Biochemist: The target is coenzyme PQQ synthesis protein D (PqqD) from Micrococcus: MTALRRTHPVAQVLVDDPVCTVVAHVPAGRAVVLQGASEVIWHRLPAAEEPALGASQLAAELAQETGVDVVVLEQQVLDMAADLAEQGLVELL

The starting nanobody, numbered sequentially along its chain, is: QVQLVETGGGLVQAGGSLRLSCAASGSTSSIFQIGWFRQAPGKEREFVATILWSSGRPYYADSVKGRFTISRDNGKNMVYLQMHSLKPEDTAIYYCAAFVPVPGRPGLLEIYWGQGTQVTVSS

Predicted starting complex, target first:
């Protein structure tokens, strides 16, 4: 079971036009613009100092809230987490 | 390649004001945003304020809302941080940062940092 949490330190800015979240591992040399599903998932992840959240558990929570198939959501969660881990923003456990 | 130079830091008493300036040069035509970050001794660098390049729309950290104003000088590639009602906890090195899209990598921004300018707020 893959568990997820944000890395530390991370800075973020919530932007409302266009709607996105800009996230950086500060003082790293890069930032990521998160939109749509990636933004929703990001805001659900625990902080670095909190217990990690299982990808299956997050997918189950999102399925209850949205009515989207939990299998689809878990794959989306895992795909997004892998992308963010490549950028140093998420820890896979 | 973007180069950033911060000026305007200094020593000020609590309740006072300062204006920081950031001069951007180099390949500035594709900047996504320019903002200010700060780092107090022994603490992590944290977001303060940013301004989107296309719209000029500002965004602030909660800790500075209502006290700080970020602005941009059209045509001079200058960004300013006007700080009012300064508190000792605002003491930090303030860094200007430019965020520039990475060609061919949607959603990825390169960050160019300035060298920083010291702000010290005494009580």
């Amino acid at each position: 079971m893959t568990a997820l949490r944000r890395t530390h330190p991370v800075a973020q800015v919530l932007v409302d036009d266009p709607v996105c979240t800009v996230v950086a591992h500060v003082p790293a040399g890069r930032a990521v613009v998160l939109q749509g599903a990636s933004e929703v998932i990001w805001h659900r992840l625990p902080a670095a100092e909190e217990p990690a959240l299982g990808a299956s558990q997050l997918a189950a929570e999102l399925a209850q809230e949205t009515g989207v198939d939990v299998v689809v959501l878990e794959q989306q969660v895992l795909d997004m987490a892998a992308d963010l881990a490549e950028q140093g923003l998420v820890e896979l456990l | 390649q973007v180069q950033l130079v911060e000026t305007g830091g200094g020593l000020v008493q609590a309740g006072g004001s300062l204006r920081l300036s950031c001069a951007a040069s180099g390949s500035t035509s594709s900047i996504f945003q320019i903002g200010w970050f700060r780092q107090a001794p022994g603490k992590e660098r944290e977001f303060v304020a940013t301004i989107l390049w296309s719209s000029g729309r500002p965004y602030y950290a909660d800790s500075v809302k209502g006290r700080f104003t970020i602005s941009r000088d059209n045509g001079k590639n200058m960004v300013y941080l006007q700080m009012h009602s300064l508190k000792p906890e605002d003491t930090a090195i303030y860094y200007c940062a430019a965020f520039v899209p990475v060609p061919g990598r949607p959603g990825l921004l390169e960050i160019y940092w300035g060298q920083g300018t010291q702000v010290t707020v005494s009580s």

Structural biologist: Every structure and effect here comes from prediction, with no binding measured.

Biochemist: What do Q33L, L109Q and I111E do to the nanobody?

Structural biologist: Predicted binding is much weaker, with no reliable pose. In CDR3, Leu109 and Ile111 normally hydrogen-bond to the target's backbone and flank its Ala31, while Gln33 in CDR1 only grazes target Val22. Polar replacements may suit that nonpolar patch poorly, but the three effects can't be separated.

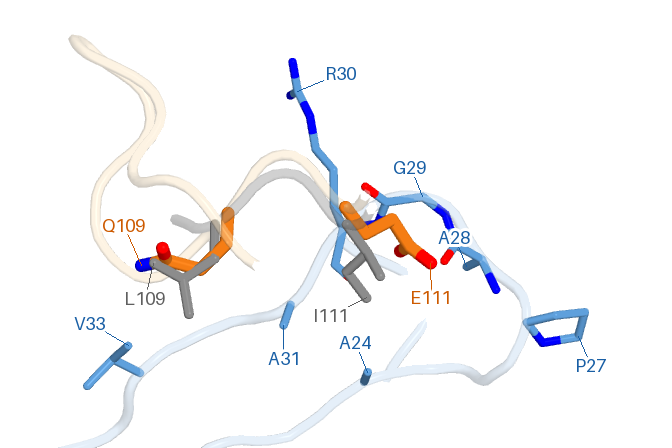
I111E and L109Q near target Arg30, Ala31 and Val33, with old side chains gray, new ones orange and target residues blue. Here and below, any dashes link polar atoms that lie close in one sampled model; the text counts only contacts that most of the models share.

Biochemist: And Y59G with G107L?

Structural biologist: This mutant is predicted to bind far more weakly, and its placement is uncertain. Glycine removes the CDR2 tyrosine that covers target Val13 and Val15 and hydrogen-bonds to Asp16. Gly107 in CDR3 pairs with the backbone of target Val33. Either substitution could be responsible.

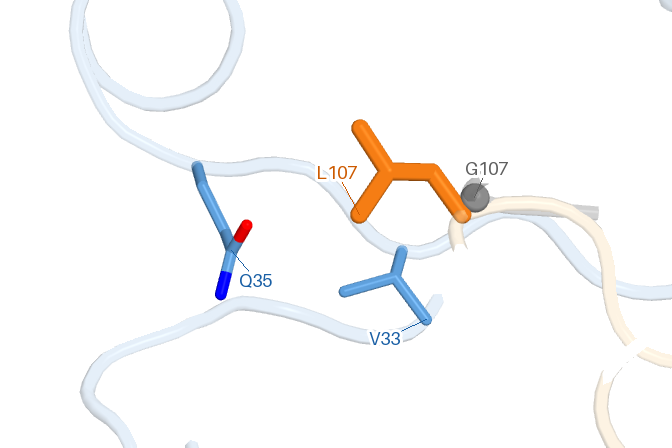
G107L beside target Val33 and Gln35.

Biochemist: What about R57H, L108Y and L109E?

Structural biologist: Predicted binding falls sharply, leaving no trustworthy pose. Arg57 in CDR2 forms a salt bridge with target Asp16, which a mostly neutral histidine would struggle to keep. Leu108 rests on target Arg30, and glutamate at 109 would bring charge against target Ala31 and Val33.

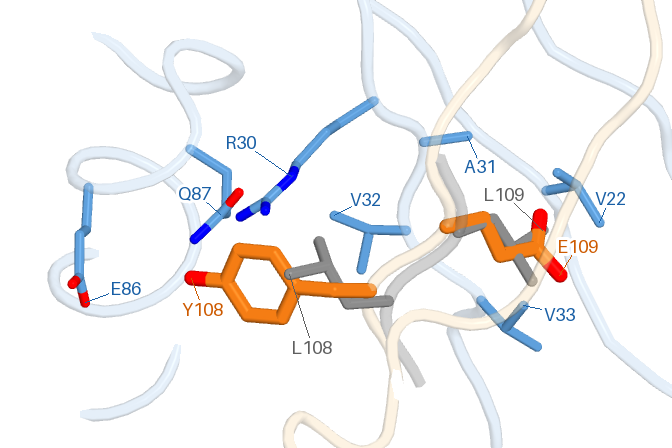
L109E and L108Y, overlaid on the earlier pose near target Arg30, Ala31 and Val33.

Biochemist: Suppose we combine T50E, Y59W and E110H.

Structural biologist: Much weaker binding is predicted, without a settled arrangement. Thr50 and Tyr59 both lie against target Val13, where a charge or larger ring may fit badly. Histidine also removes the acid that Glu110 offers target Arg30.

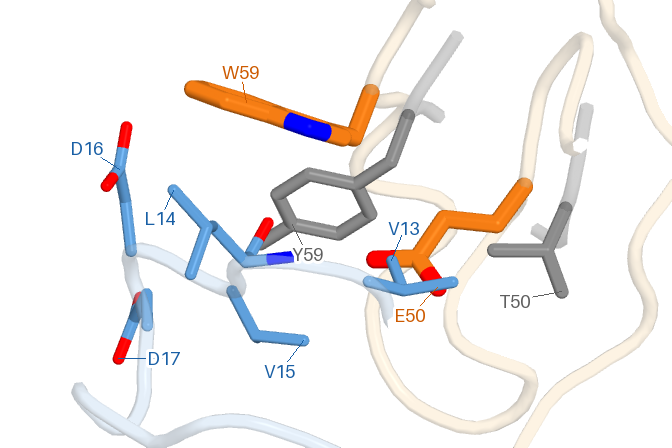
Y59W and T50E near target Val13, Val15 and Asp16.

Biochemist: How do F32W, Y59D and E110D fare?

Structural biologist: They are predicted to weaken binding greatly, and the complex is unresolved. Phe32 in CDR1 ordinarily sits on target Val22. Aspartate at 59 might repel target Asp16, and at 110 might fall short of target Arg30, though neither idea is tested alone.

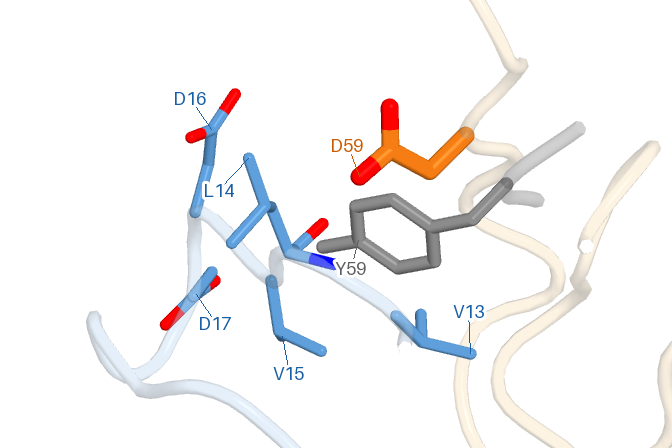
Y59D near target Val13, Val15 and Asp16.

Biochemist: Next, Q33R and G107N?

Structural biologist: Again, predicted binding is far weaker, with no dependable pose. Gln33 hardly reaches the target and Gly107 bonds through its backbone, so the original contacts don't explain the loss.

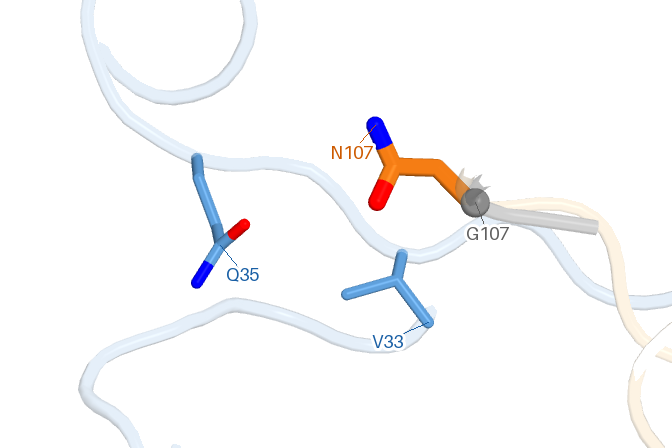
G107N beside target Val33 and Gln35.

Biochemist: What happens with Y59L and G107S?

Structural biologist: The pair is predicted to bind much more weakly and can't be positioned reliably. Leucine keeps position 59 hydrophobic but lacks the ring and the hydroxyl available to target Asp16. Serine's effect beside target Val33 is unknown.

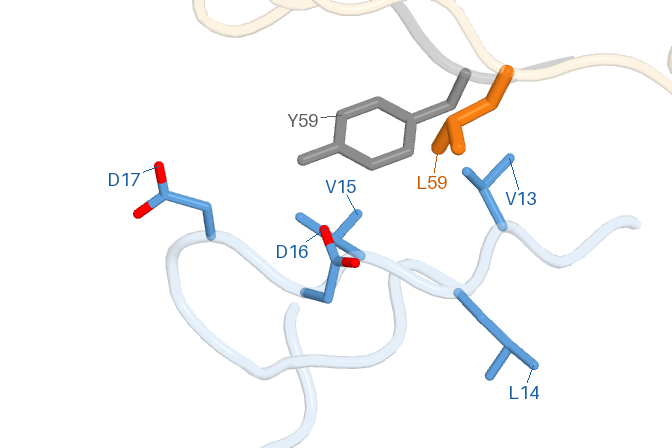
Y59L near target Val13, Val15 and Asp16.

Biochemist: And R57A, Y59F and L108A?

Structural biologist: Predicted binding drops steeply, and no pose is convincing. The ring at 59 survives, but both side-chain partners of target Asp16 go, along with much of the leucine resting on target Arg30. The losses may add up.

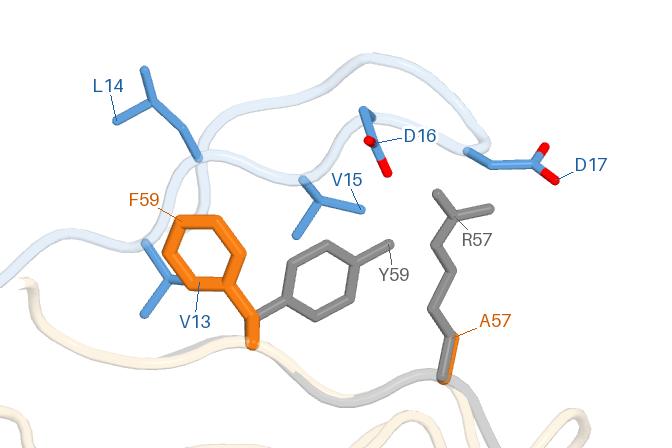
Y59F and R57A, overlaid on the earlier pose near target Val13, Val15 and Asp16.

Biochemist: What does Y59M do alone?

Structural biologist: It is predicted to bind more weakly, with an uncertain pose. This isolates Tyr59, suggesting that a flexible hydrophobic chain can't replace a ring on the target's valines plus a hydrogen bond to its Asp16. The starting design remains the incumbent.

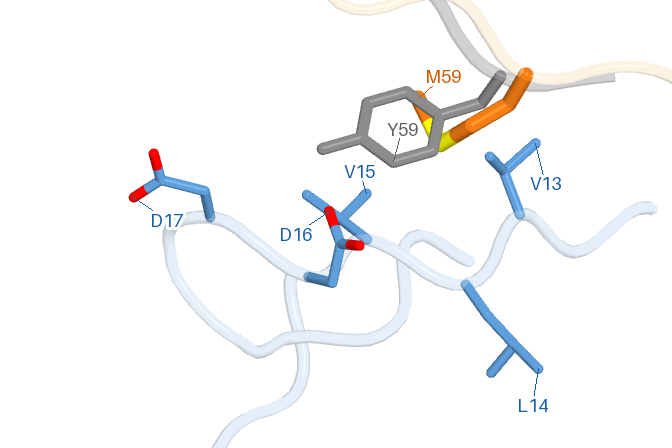
Y59M near target Val13, Val15 and Asp16.

Biochemist: How about L52M, in CDR2?

Structural biologist: Predicted binding is stronger. Leu52 only brushes target Val15 and Asp17, whereas Met52 settles against Val15, perhaps because its flexible chain reaches that surface more easily here. This becomes the incumbent.

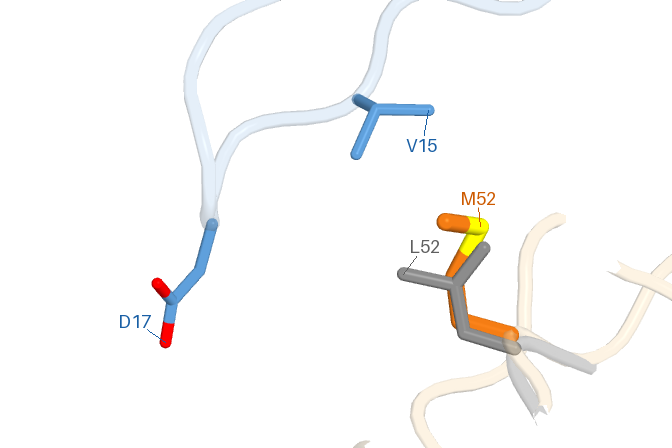
L52M beside target Val15 and Asp17.

Biochemist: Then S55N and R57K on top of that?

Structural biologist: The mutant is predicted to bind more tightly, so both carry forward. Ser55 has no consistent contact, but Asn55 hydrogen-bonds to target Asp17, including its backbone. Arg57 in the Met52 design bridges target Asp16 and Asp17, while Lys57 keeps only Asp16. The pair may share this acidic loop better, though neither earns the credit alone.

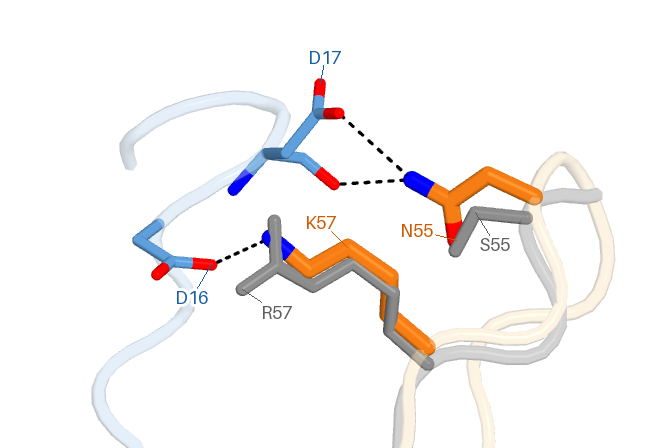
R57K and S55N beside target Asp16 and Asp17.

Biochemist: What follows from N55R with V102A?

Structural biologist: Far weaker predicted binding, and no clear pose. Arginine might seem suited to target Asp17, but it may not reproduce asparagine's short-range hydrogen bonds. Val102 in CDR3 only skims target Arg30, yet could help shape its own loop.

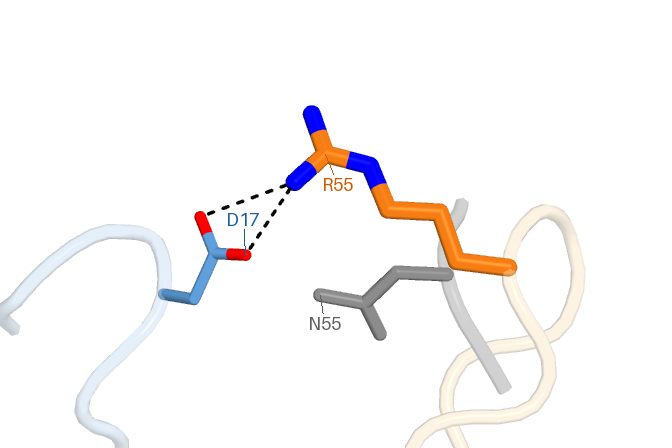
N55R beside target Asp17.

Biochemist: And the single substitution F32Y?

Structural biologist: Predicted binding is much weaker. The incumbent's Phe32 touches target Val22 and Val33, but tyrosine keeps only Val33, and framework Glu44 loses target His8. The added hydroxyl may be unwelcome on this nonpolar patch.

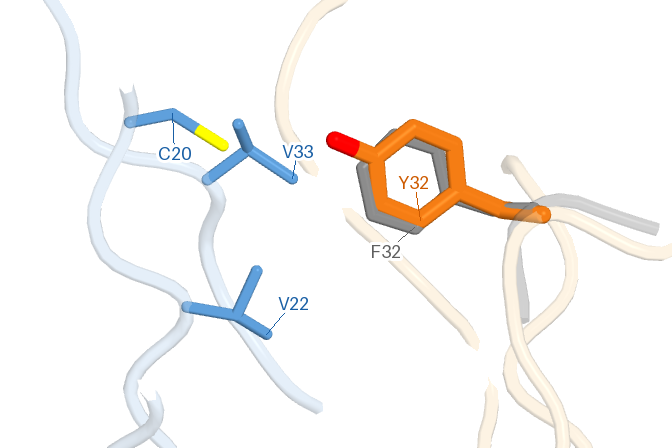
F32Y near target Cys20, Val22 and Val33.

Biochemist: What about L109S?

Structural biologist: It is predicted to bind far more weakly. Serine retains the backbone hydrogen bond to target Ala31 but loses leucine's packing against Ala31 and Val33. Elsewhere, Glu44 leaves target His8 and Met52 leaves target Val15, although Phe37 gains target Ala11. Backbone pairing alone appears insufficient.

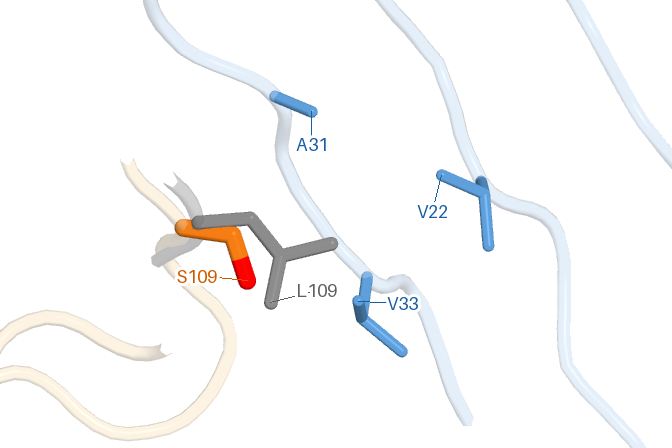
L109S near target Val22, Ala31 and Val33.

Biochemist: Now Q33G, M52L and G107L together?

Structural biologist: Predicted binding is stronger, making this the incumbent. Leu107 keeps the backbone bond to target Val33 and adds side-chain packing there. The restored Leu52 holds target Val15 as methionine does, and Gly33 gives up only a glancing contact. Trp113 gains a hydrogen bond to the backbone of target Pro27, and Arg105 no longer sits near the like-charged target Arg30, while Asn55 and Tyr59 each lose a bond to the acidic loop. No single substitution can claim the gain, but leucine is evidently tolerated at 107, which points to Y59G in their earlier pairing.

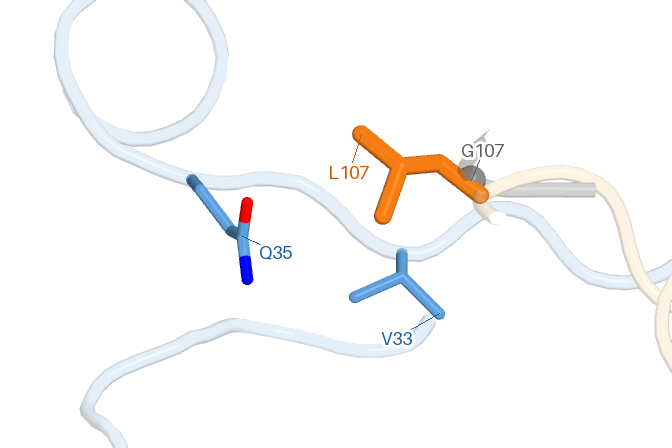
G107L beside target Val33 and Gln35.

Biochemist: What do F32N and L108Y do?

Structural biologist: Much weaker binding is predicted, in a different pose. Phe32's contacts with target Val22 and Val33 give way to an asparagine bond to the backbone of target Gly67. Position 108 moves from target Arg30 and Gln87 to Gln76. These new contacts reflect a displaced nanobody.

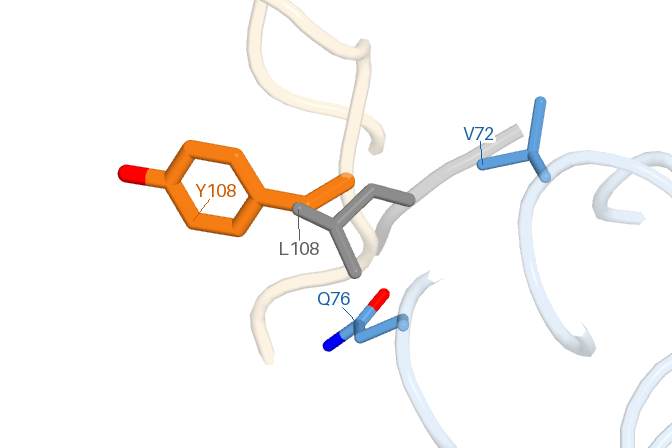
L108Y near target Val72 and Gln76, with the old binder overlaid on the new pose.

Biochemist: And F32T by itself?

Structural biologist: This mutant is predicted to bind much more weakly. Threonine makes no lasting target contact, and a new contact between Val102 and target Arg30 doesn't compensate. Taken with tyrosine, this suggests the site needs both reach and a nonpolar tip.

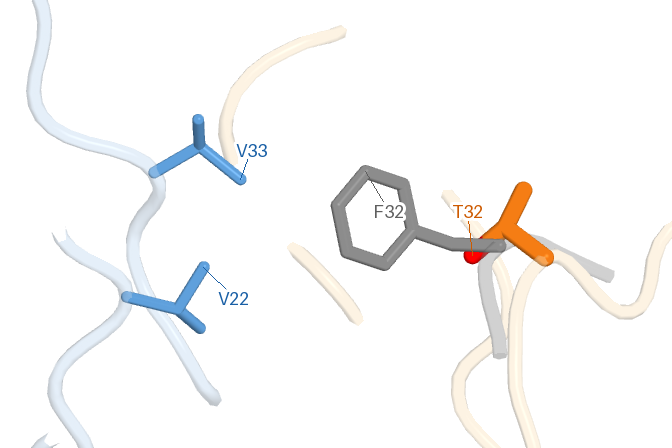
F32T near target Val22 and Val33.

Biochemist: Which design comes out best?

Structural biologist: The one carrying Q33G, S55N, R57K and G107L, with leucine back at 52. It has a confidently modelled interface and is predicted to bind far more tightly than the start: QVQLVETGGGLVQAGGSLRLSCAASGSTSSIFGIGWFRQAPGKEREFVATILWSNGKPYYADSVKGRFTISRDNGKNMVYLQMHSLKPEDTAIYYCAAFVPVPGRPLLLEIYWGQGTQVTVSS

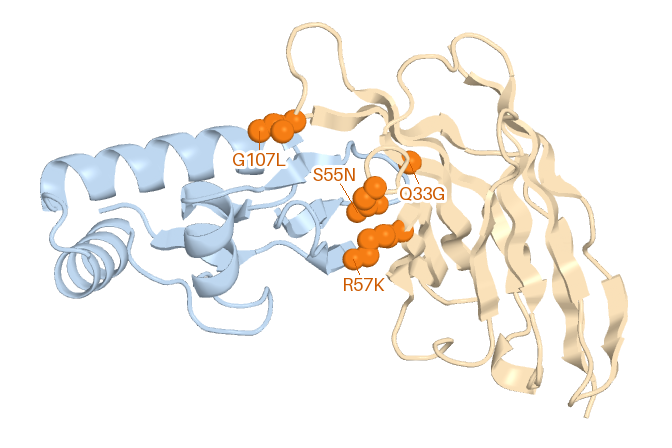
The final complex, with the target pale blue, the binder pale orange and side chains that differ from the start as orange spheres.

Biochemist: So what does this target want from a binder?

Structural biologist: The predictions favor hydrophobic cover for its strands, with polar partners along its loops. CDR3 pairs with the target's backbone at Ala31 and Val33, while the binder's Leu107, Leu109 and Ile111 pack over that stretch and Glu110 meets target Arg30. The binder's Phe32 covers target Val22 and Val33, and its Tyr59 spans target Val13, Val15 and Asp16. Leucine or methionine at 52 can reach target Val15, and Asn55 with Lys57 suits the target's Asp16 and Asp17. Framework Phe37, Glu44, Arg45, Phe47 and Trp113 also make contact, though none is varied.

Single substitutions give the clearest warnings: the predictions disfavor shrinking Phe32 or adding a hydroxyl to it, trading Leu109 for a small polar residue, and swapping Tyr59 for a flexible chain. Less certainly, they also argue against charges on the nonpolar patches and against removing the partners of target Asp16 and Arg30.